Nanobody replacements against a PD(D/E)XK endonuclease domain

The target is a PD(D/E)XK endonuclease domain-containing protein from the Microgenomates group: MYPTHFKGLLGELSFIVHLVEKGYVVLTPINSNSCYDIVAEKDGKFTRIQVKYLTSKNGRLRVELDRPKRKTKTYMDRDVDAMGVYDSKNKKFYLIPISSIHHKSEIWLRVSQPRNSQVKNINFAEEFEF

The starting nanobody: QVQLVESGGGLVQAGGSLRLSCAASGRTRRLYRTGWFRQAPGKEREFVAAIERYDGTTYYADSVKGRFTISRDNAKNTVYLQMNSLKPEDTAVYYCAAQRNILLPPYEPEGYDYWGQGTQVTVSS

Structure prediction before any mutation:
Amino acid sequence: MYPTHFKGLLGELSFIVHLVEKGYVVLTPINSNSCYDIVAEKDGKFTRIQVKYLTSKNGRLRVELDRPKRKTKTYMDRDVDAMGVYDSKNKKFYLIPISSIHHKSEIWLRVSQPRNSQVKNINFAEEFEF
Amino acid sequence: QVQLVESGGGLVQAGGSLRLSCAASGRTRRLYRTGWFRQAPGKEREFVAAIERYDGTTYYADSVKGRFTISRDNAKNTVYLQMNSLKPEDTAVYYCAAQRNILLPPYEPEGYDYWGQGTQVTVSS
């Protein structure tokens, strides 16, 4: 099991490789206090991405948004464009627009089909697969 | 897996108005952005307008700003283009298009995954 800071680095590097393979330019901030980890660029479009290394549990991924210490209520909406998720167990990549989280502090993604076919109010990970 | 159907095209006098509709069906929850492109005879397909699914952010070509308004009804999976103060230069086939990939700009046709059949708009002088 990797330490927490190593998992963060591994998630970022994995996502960078994935983006480069898909033809994106990838930029990283030099500043250590940035709210986003990487920037993807293609055709003049820049997208600020915060990356999470996650392991699914009970068929779900819990994607928690990092909160800035300055305590503004919509700060994340202004500082990042998307959450990038590396699902280490399934070796899959997800890209979640911040606007789809609707100012919540987290979003849950289901990576397996619910046993009873319940689909109401469920965010399926495959809808964000990248 | 996604089908887009345009409606509302037709013939209109210069200075008039038309409202185009784009109804989406299928796996529409995967769509990030829906927009309109147009193609006049002998010209390349060009960007007109787009709207984002989640927060309603809009984009317009400079040639239509102030005259055209894009809007959405997510409950009906439908996007609208209200076209006012129409000019003969607006004559074209108008295509609805949808984009899954949030990392791509709204203005390039190559970034759109799904396309409608097109609806003719003709503006007479």

The site spans target strands bearing K45, T47, L95 and P97, loop residues Y24 and F130, and helical residues S99, S100, E126 and E127. The binder's CDR3 lies against Y24 and the strands, CDR2 reaches P97 and the serines, and CDR1 arginines meet the glutamates.

All structures and outcomes here are computed predictions, not measurements. Numbering runs sequentially along each chain, without an antibody scheme. Each step alters the template, the best binder so far.

Step 1 is L103F, which the model says greatly weakens the interface. Binder L103, in CDR3, sits among target Y24, T47, L95 and F130, while the phenylalanine variant finds no reliable placement. This largely hydrophobic pocket may be too tight for a rigid ring.

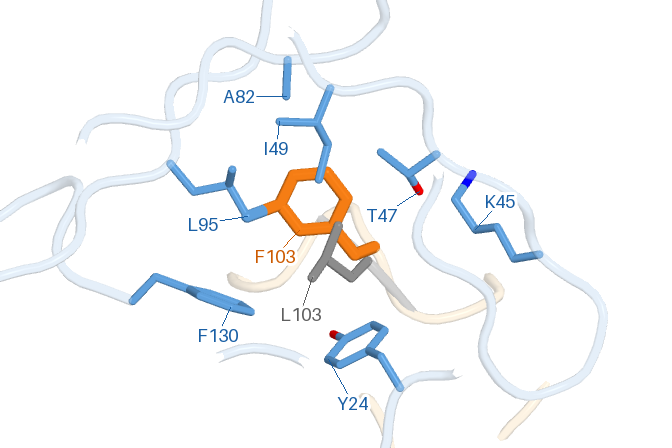
L103F near target Y24, T47, L95 and F130, with the old side chain gray, the new one orange and target residues blue. Dashes in these pictures mark polar contacts in a single prediction; the description keeps to bonds found in a majority of the models.

Step 2, L104N in CDR3, has a strongly favorable predicted effect on binding. The leucine only grazes target Y24, K42 and K45, whereas asparagine hydrogen-bonds to Y24, a role binder N101 gives up. Binder I102 also shifts from target P97 toward T47 and D81. A small amide seems to suit this polar rim better than an underused hydrophobic group. This variant becomes the template.

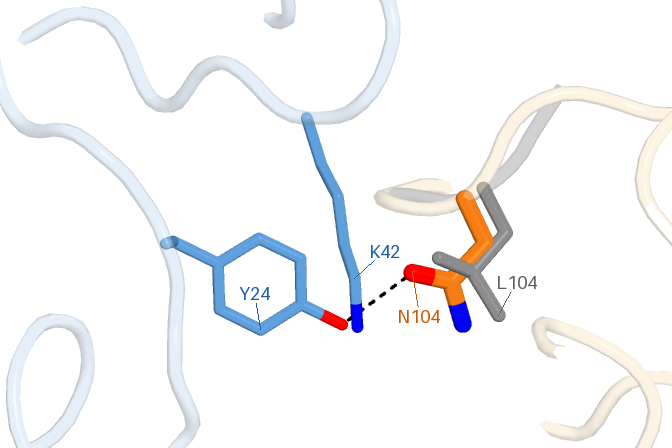
L104N beside target Y24 and K42.

Step 3 combines R27S, Y54N, I102A and N104F, and is predicted to bind far less favorably than the template. No dependable complex emerges. The replacements remove the salt bridge to target E126, the ring against P97, much of the bulk against T47 and L95, and the amide bonded to Y24. Their separate costs are unknown.

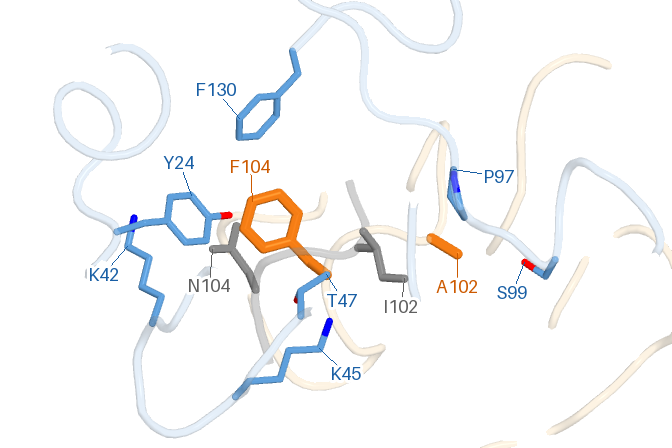
I102A and N104F near target Y24, K45 and T47.

Step 4 introduces Y32S, Y54I, L103F and E108N, sharply decreasing predicted affinity. Both binder tyrosines covering target P97 are gone, along with a glutamate that skims D43, and the binding geometry becomes uncertain. L103F has that effect alone, so the others cannot be judged.

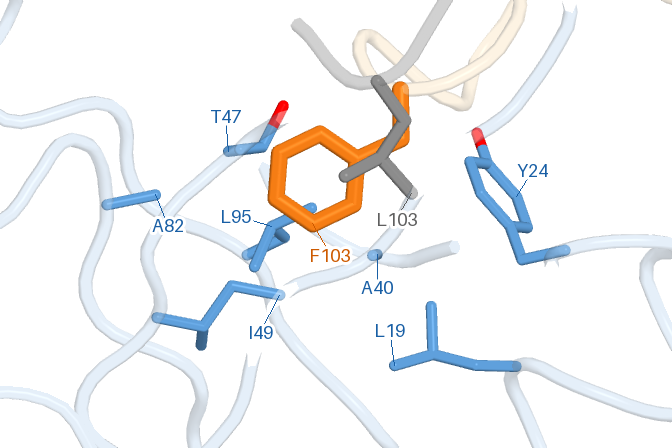
L103F among target L19, Y24, T47 and L95.

Step 5, R33W, Y54L, L103F and E108R: a much worse binder, by prediction. In principle, removing binder R33 relieves repulsion with target K45, and R108 could pair with target D43. The model settles on no trustworthy arrangement, however, and L103F may mask any benefit.

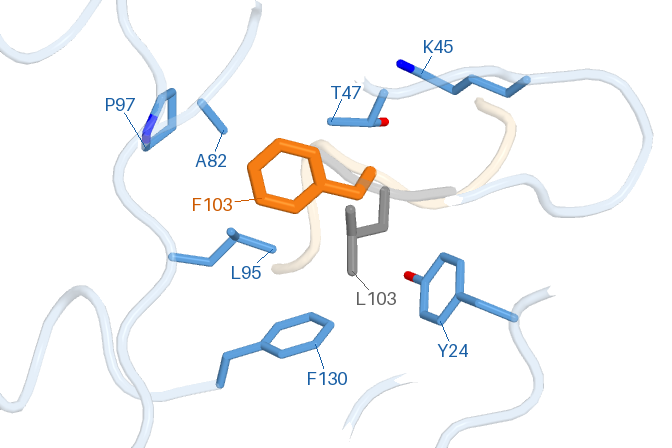
L103F near target Y24, K45, L95 and F130.

Step 6 is Y32L in CDR1, which computed scoring places far below the template. Leucine still touches target P97, but binder I102 moves onto that proline and leaves T47, D81 and L95. The broad tyrosine ring may both cover the proline and help position CDR3.

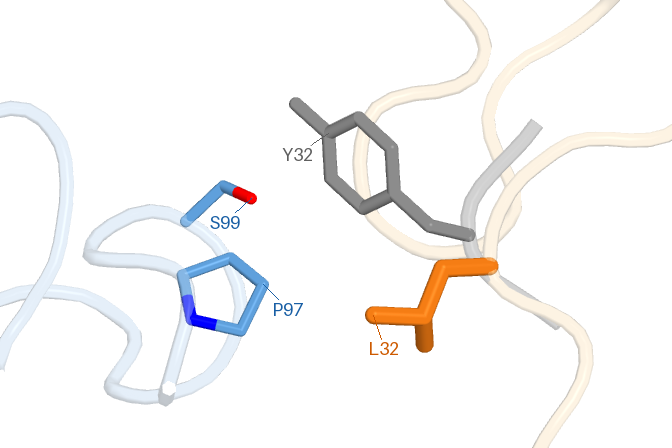
Y32L beside target P97 and S99.

Step 7 is I102M, which the model says leaves interface strength about the same. The longer, flexible methionine keeps target D81 and L95 and reaches A82 and P97, but loses T47 and the backbone hydrogen bond to K45. Elsewhere, binder R30 bonds to the target E126 backbone, N101 regains Y24, and L103 reaches A40. Gains and losses appear to cancel, and the template keeps I102.

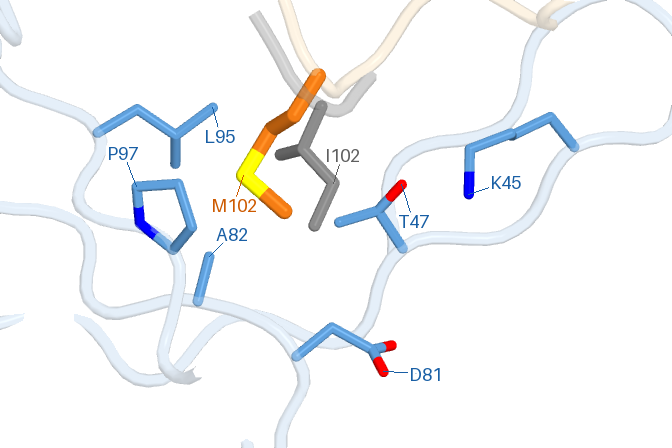
I102M among target K45, T47, D81, A82, L95 and P97.

Step 8, Y54F, I102L, L103Y and P105V, is predicted to be highly unfavorable for binding. The variant has no convincing docked position. Three changes are fairly modest, at residues facing target P97, L95 and K45, while L103Y puts another ring in the pocket by Y24. That ring is a plausible cause, though not isolated.

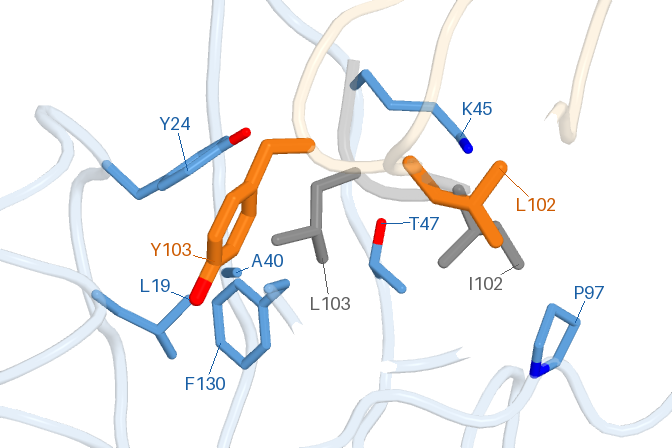
L103Y and I102L laid onto the earlier design's pose, near target Y24, K45, T47 and F130.

Step 9 retries L103F alone, now alongside N104, and the variant is expected from simulations to bind far less favorably. The leucine's fit against target Y24, T47, L95 and F130 again gives way to an unresolved complex. The neighboring asparagine does not make the ring acceptable.

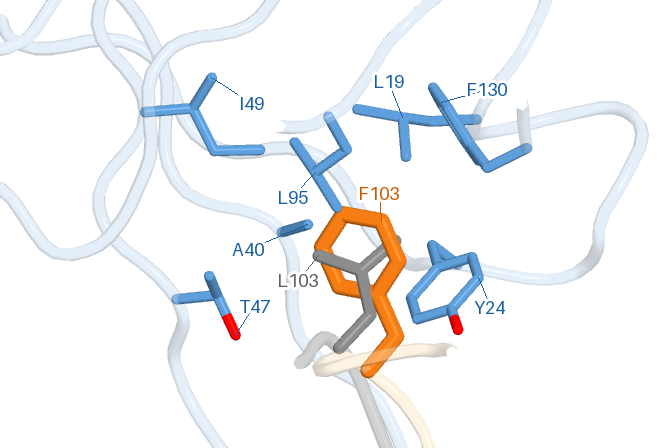
L103F among target Y24, A40, T47, L95 and F130.

Step 10 introduces R100L, I102M, P105L and E108I into CDR3, increasing predicted affinity. Binder position 100 loses its faint contact with target E129, and M102 rests on D81, A82 and P97, giving up T47, L95 and the bond to K45. L105 keeps the proline's contacts with target D43 and K45, and I108 settles against D43, where glutamate brought a like charge. Binder R53 gains a salt bridge to target E127, while R30 meets E127 and bonds to the E129 backbone. I102M was neutral alone, so the gain probably involves the other replacements or their combination. All four enter the template.

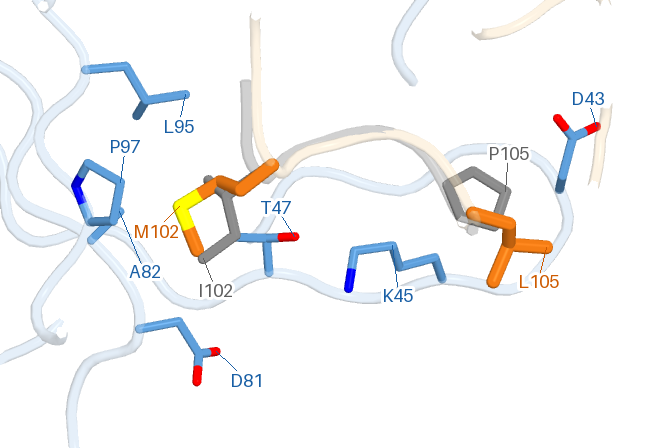
I102M and P105L near target D43, K45, D81, A82 and P97.

Step 11, Y32M: a worse binder in the model. The side chain leaves target P97 for F128, and a new backbone hydrogen bond from binder M102 to target K45 does not compensate. As with leucine, an aliphatic chain seems a poor substitute for the ring.

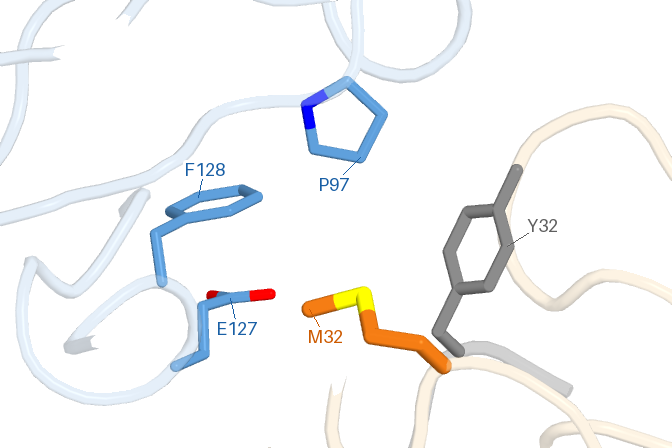
Y32M near target P97, E127 and F128.

Step 12 is R27Y in CDR1, and computed scoring puts it roughly level with the template. Tyrosine lies against target E126 in place of the salt bridge, and binder M102 picks up target L95. The charge pair appears replaceable, although the template retains R27.

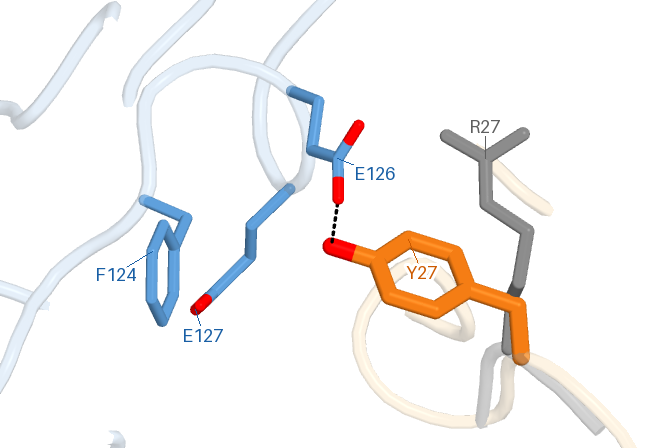
R27Y beside target F124, E126 and E127.

Step 13 is L103I, which the model says weakens the interface. Isoleucine keeps target Y24, T47, L95 and F130 and adds A40, while binder M102 gains target L95 and a backbone bond to K45. These contacts do not explain the decline. Branching nearer the backbone may fit the pocket less comfortably.

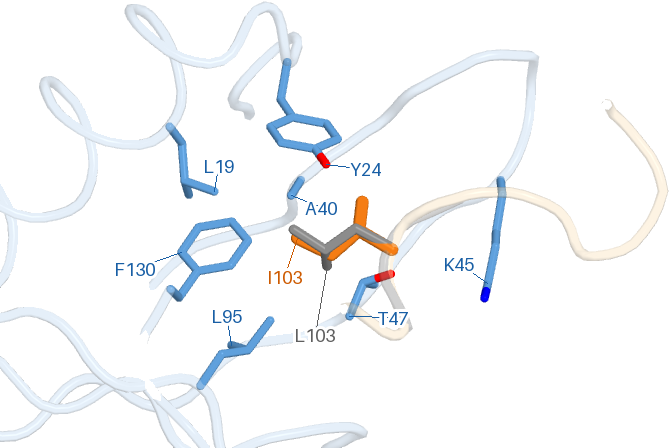
L103I among target Y24, A40, T47, L95 and F130.

Step 14, R29S with the reversions L100R, M102I and L105P, has an unfavorable predicted effect. Binder S29 still touches target E127, R100 brushes E129, and I102 recovers its earlier contacts, but P105 misses D43. Binder R53 and Y54 lose their polar links to target E127, and R30 switches its backbone partner from E129 to E126. I108 remains, so it seems insufficient to hold the earlier gain in this setting.

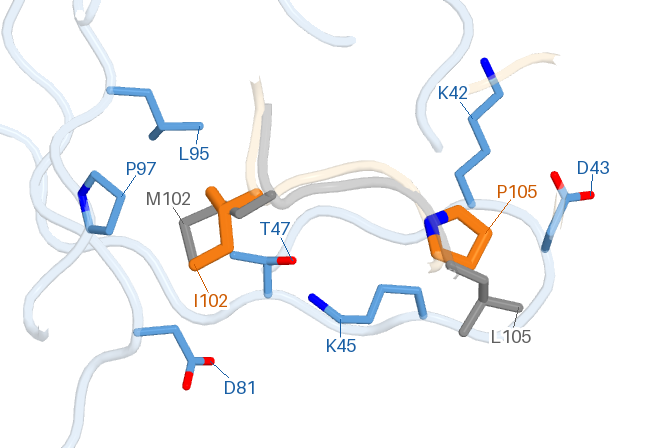
M102I and L105P near target D43, K45, T47, D81 and L95.

Step 15 combines R29G, L31I, Y107D and G111N, and is predicted to bind more favorably than the template. Glycine retains only a trace of the arginine's contact with target E127, and the other three positions have no persistent target contact before or after. Binder M102 exchanges target D81 for L95 and L103 gains A40, while R53 and Y54 lose their links to E127. Altered loop shape may seat the hydrophobic residues better, but the contacts single out no replacement. All four are carried forward.

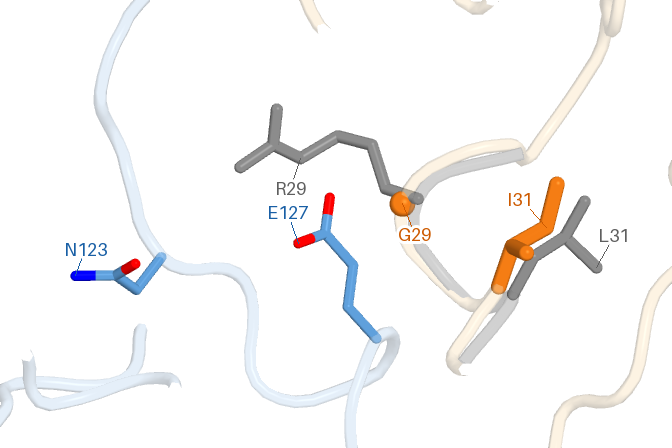
R29G and L31I near target N123 and E127.

Step 16 introduces R27N, Y54A, M102T and N104W, greatly decreasing predicted affinity. No credible binding mode remains. The salt bridge to target E126 goes, smaller side chains face P97 and L95, and a bulky indole replaces the amide at Y24. Any of these could contribute.

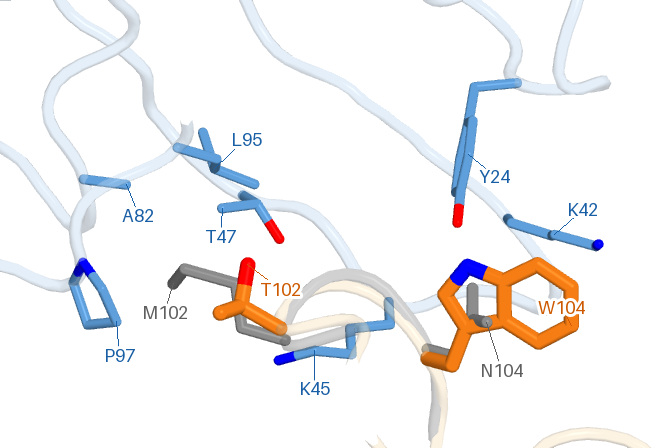
N104W and M102T laid onto the earlier design's pose, near target Y24, A82, L95 and P97.

Step 17, R30H, M102I, L103W and I108Y: a far worse predicted binder. The changes affect residues facing target E127, P97, the Y24 pocket and D43, and the model cannot place the nanobody reliably. Crowding by tryptophan would agree with the phenylalanine results, but is not tested separately.

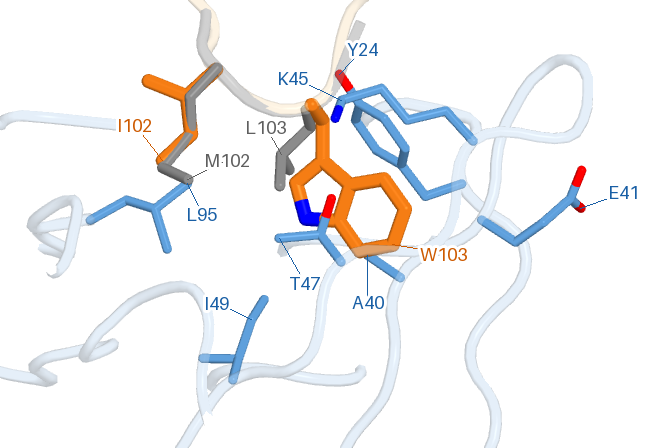
L103W and M102I laid onto the earlier design's pose, near target Y24, A40, T47 and L95.

The best design is the step 15 template, predicted to bind far better than the start, with a confidently modelled interface. It carries R29G, L31I, R100L, I102M, L104N, P105L, Y107D, E108I and G111N.

Its sequence: QVQLVESGGGLVQAGGSLRLSCAASGRTGRIYRTGWFRQAPGKEREFVAAIERYDGTTYYADSVKGRFTISRDNAKNTVYLQMNSLKPEDTAVYYCAAQLNMLNLPDIPENYDYWGQGTQVTVSS

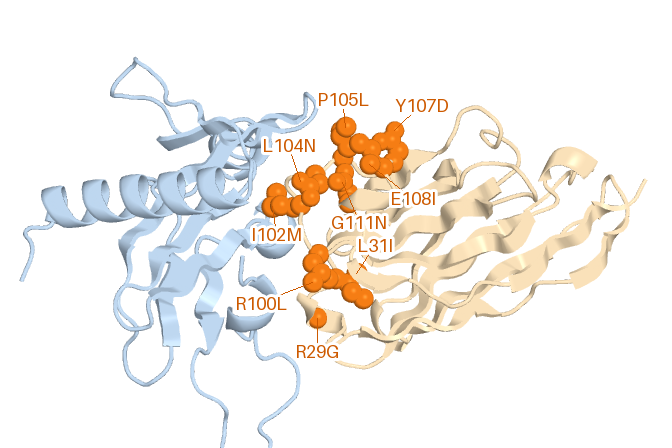
The final complex, with the target pale blue, the binder pale orange and side chains that differ from the start as orange spheres.

Against this target, the predictions favor a hydrophobic CDR3 center with a polar edge. Binder position 103 wants leucine in the pocket of target Y24, A40, T47, L95 and F130. Position 102 accepts methionine or isoleucine near target L95, and position 104 favors asparagine, hydrogen-bonded to target Y24. Leucine at 105 covers target D43 and K45, though its benefit is never isolated.

Outside CDR3, the predictions favor tyrosine at 32 against target P97. Binder Y54 covers target P97, S99, S100 and F128 and is prudent to keep, although it is only ever replaced in combinations. Charge pairing with the target glutamates looks more negotiable, since position 27 tolerates tyrosine and the best design lacks R29. The changes to avoid are aromatic rings or isoleucine at 103, leucine or methionine at 32, and stripping several contacting side chains at once.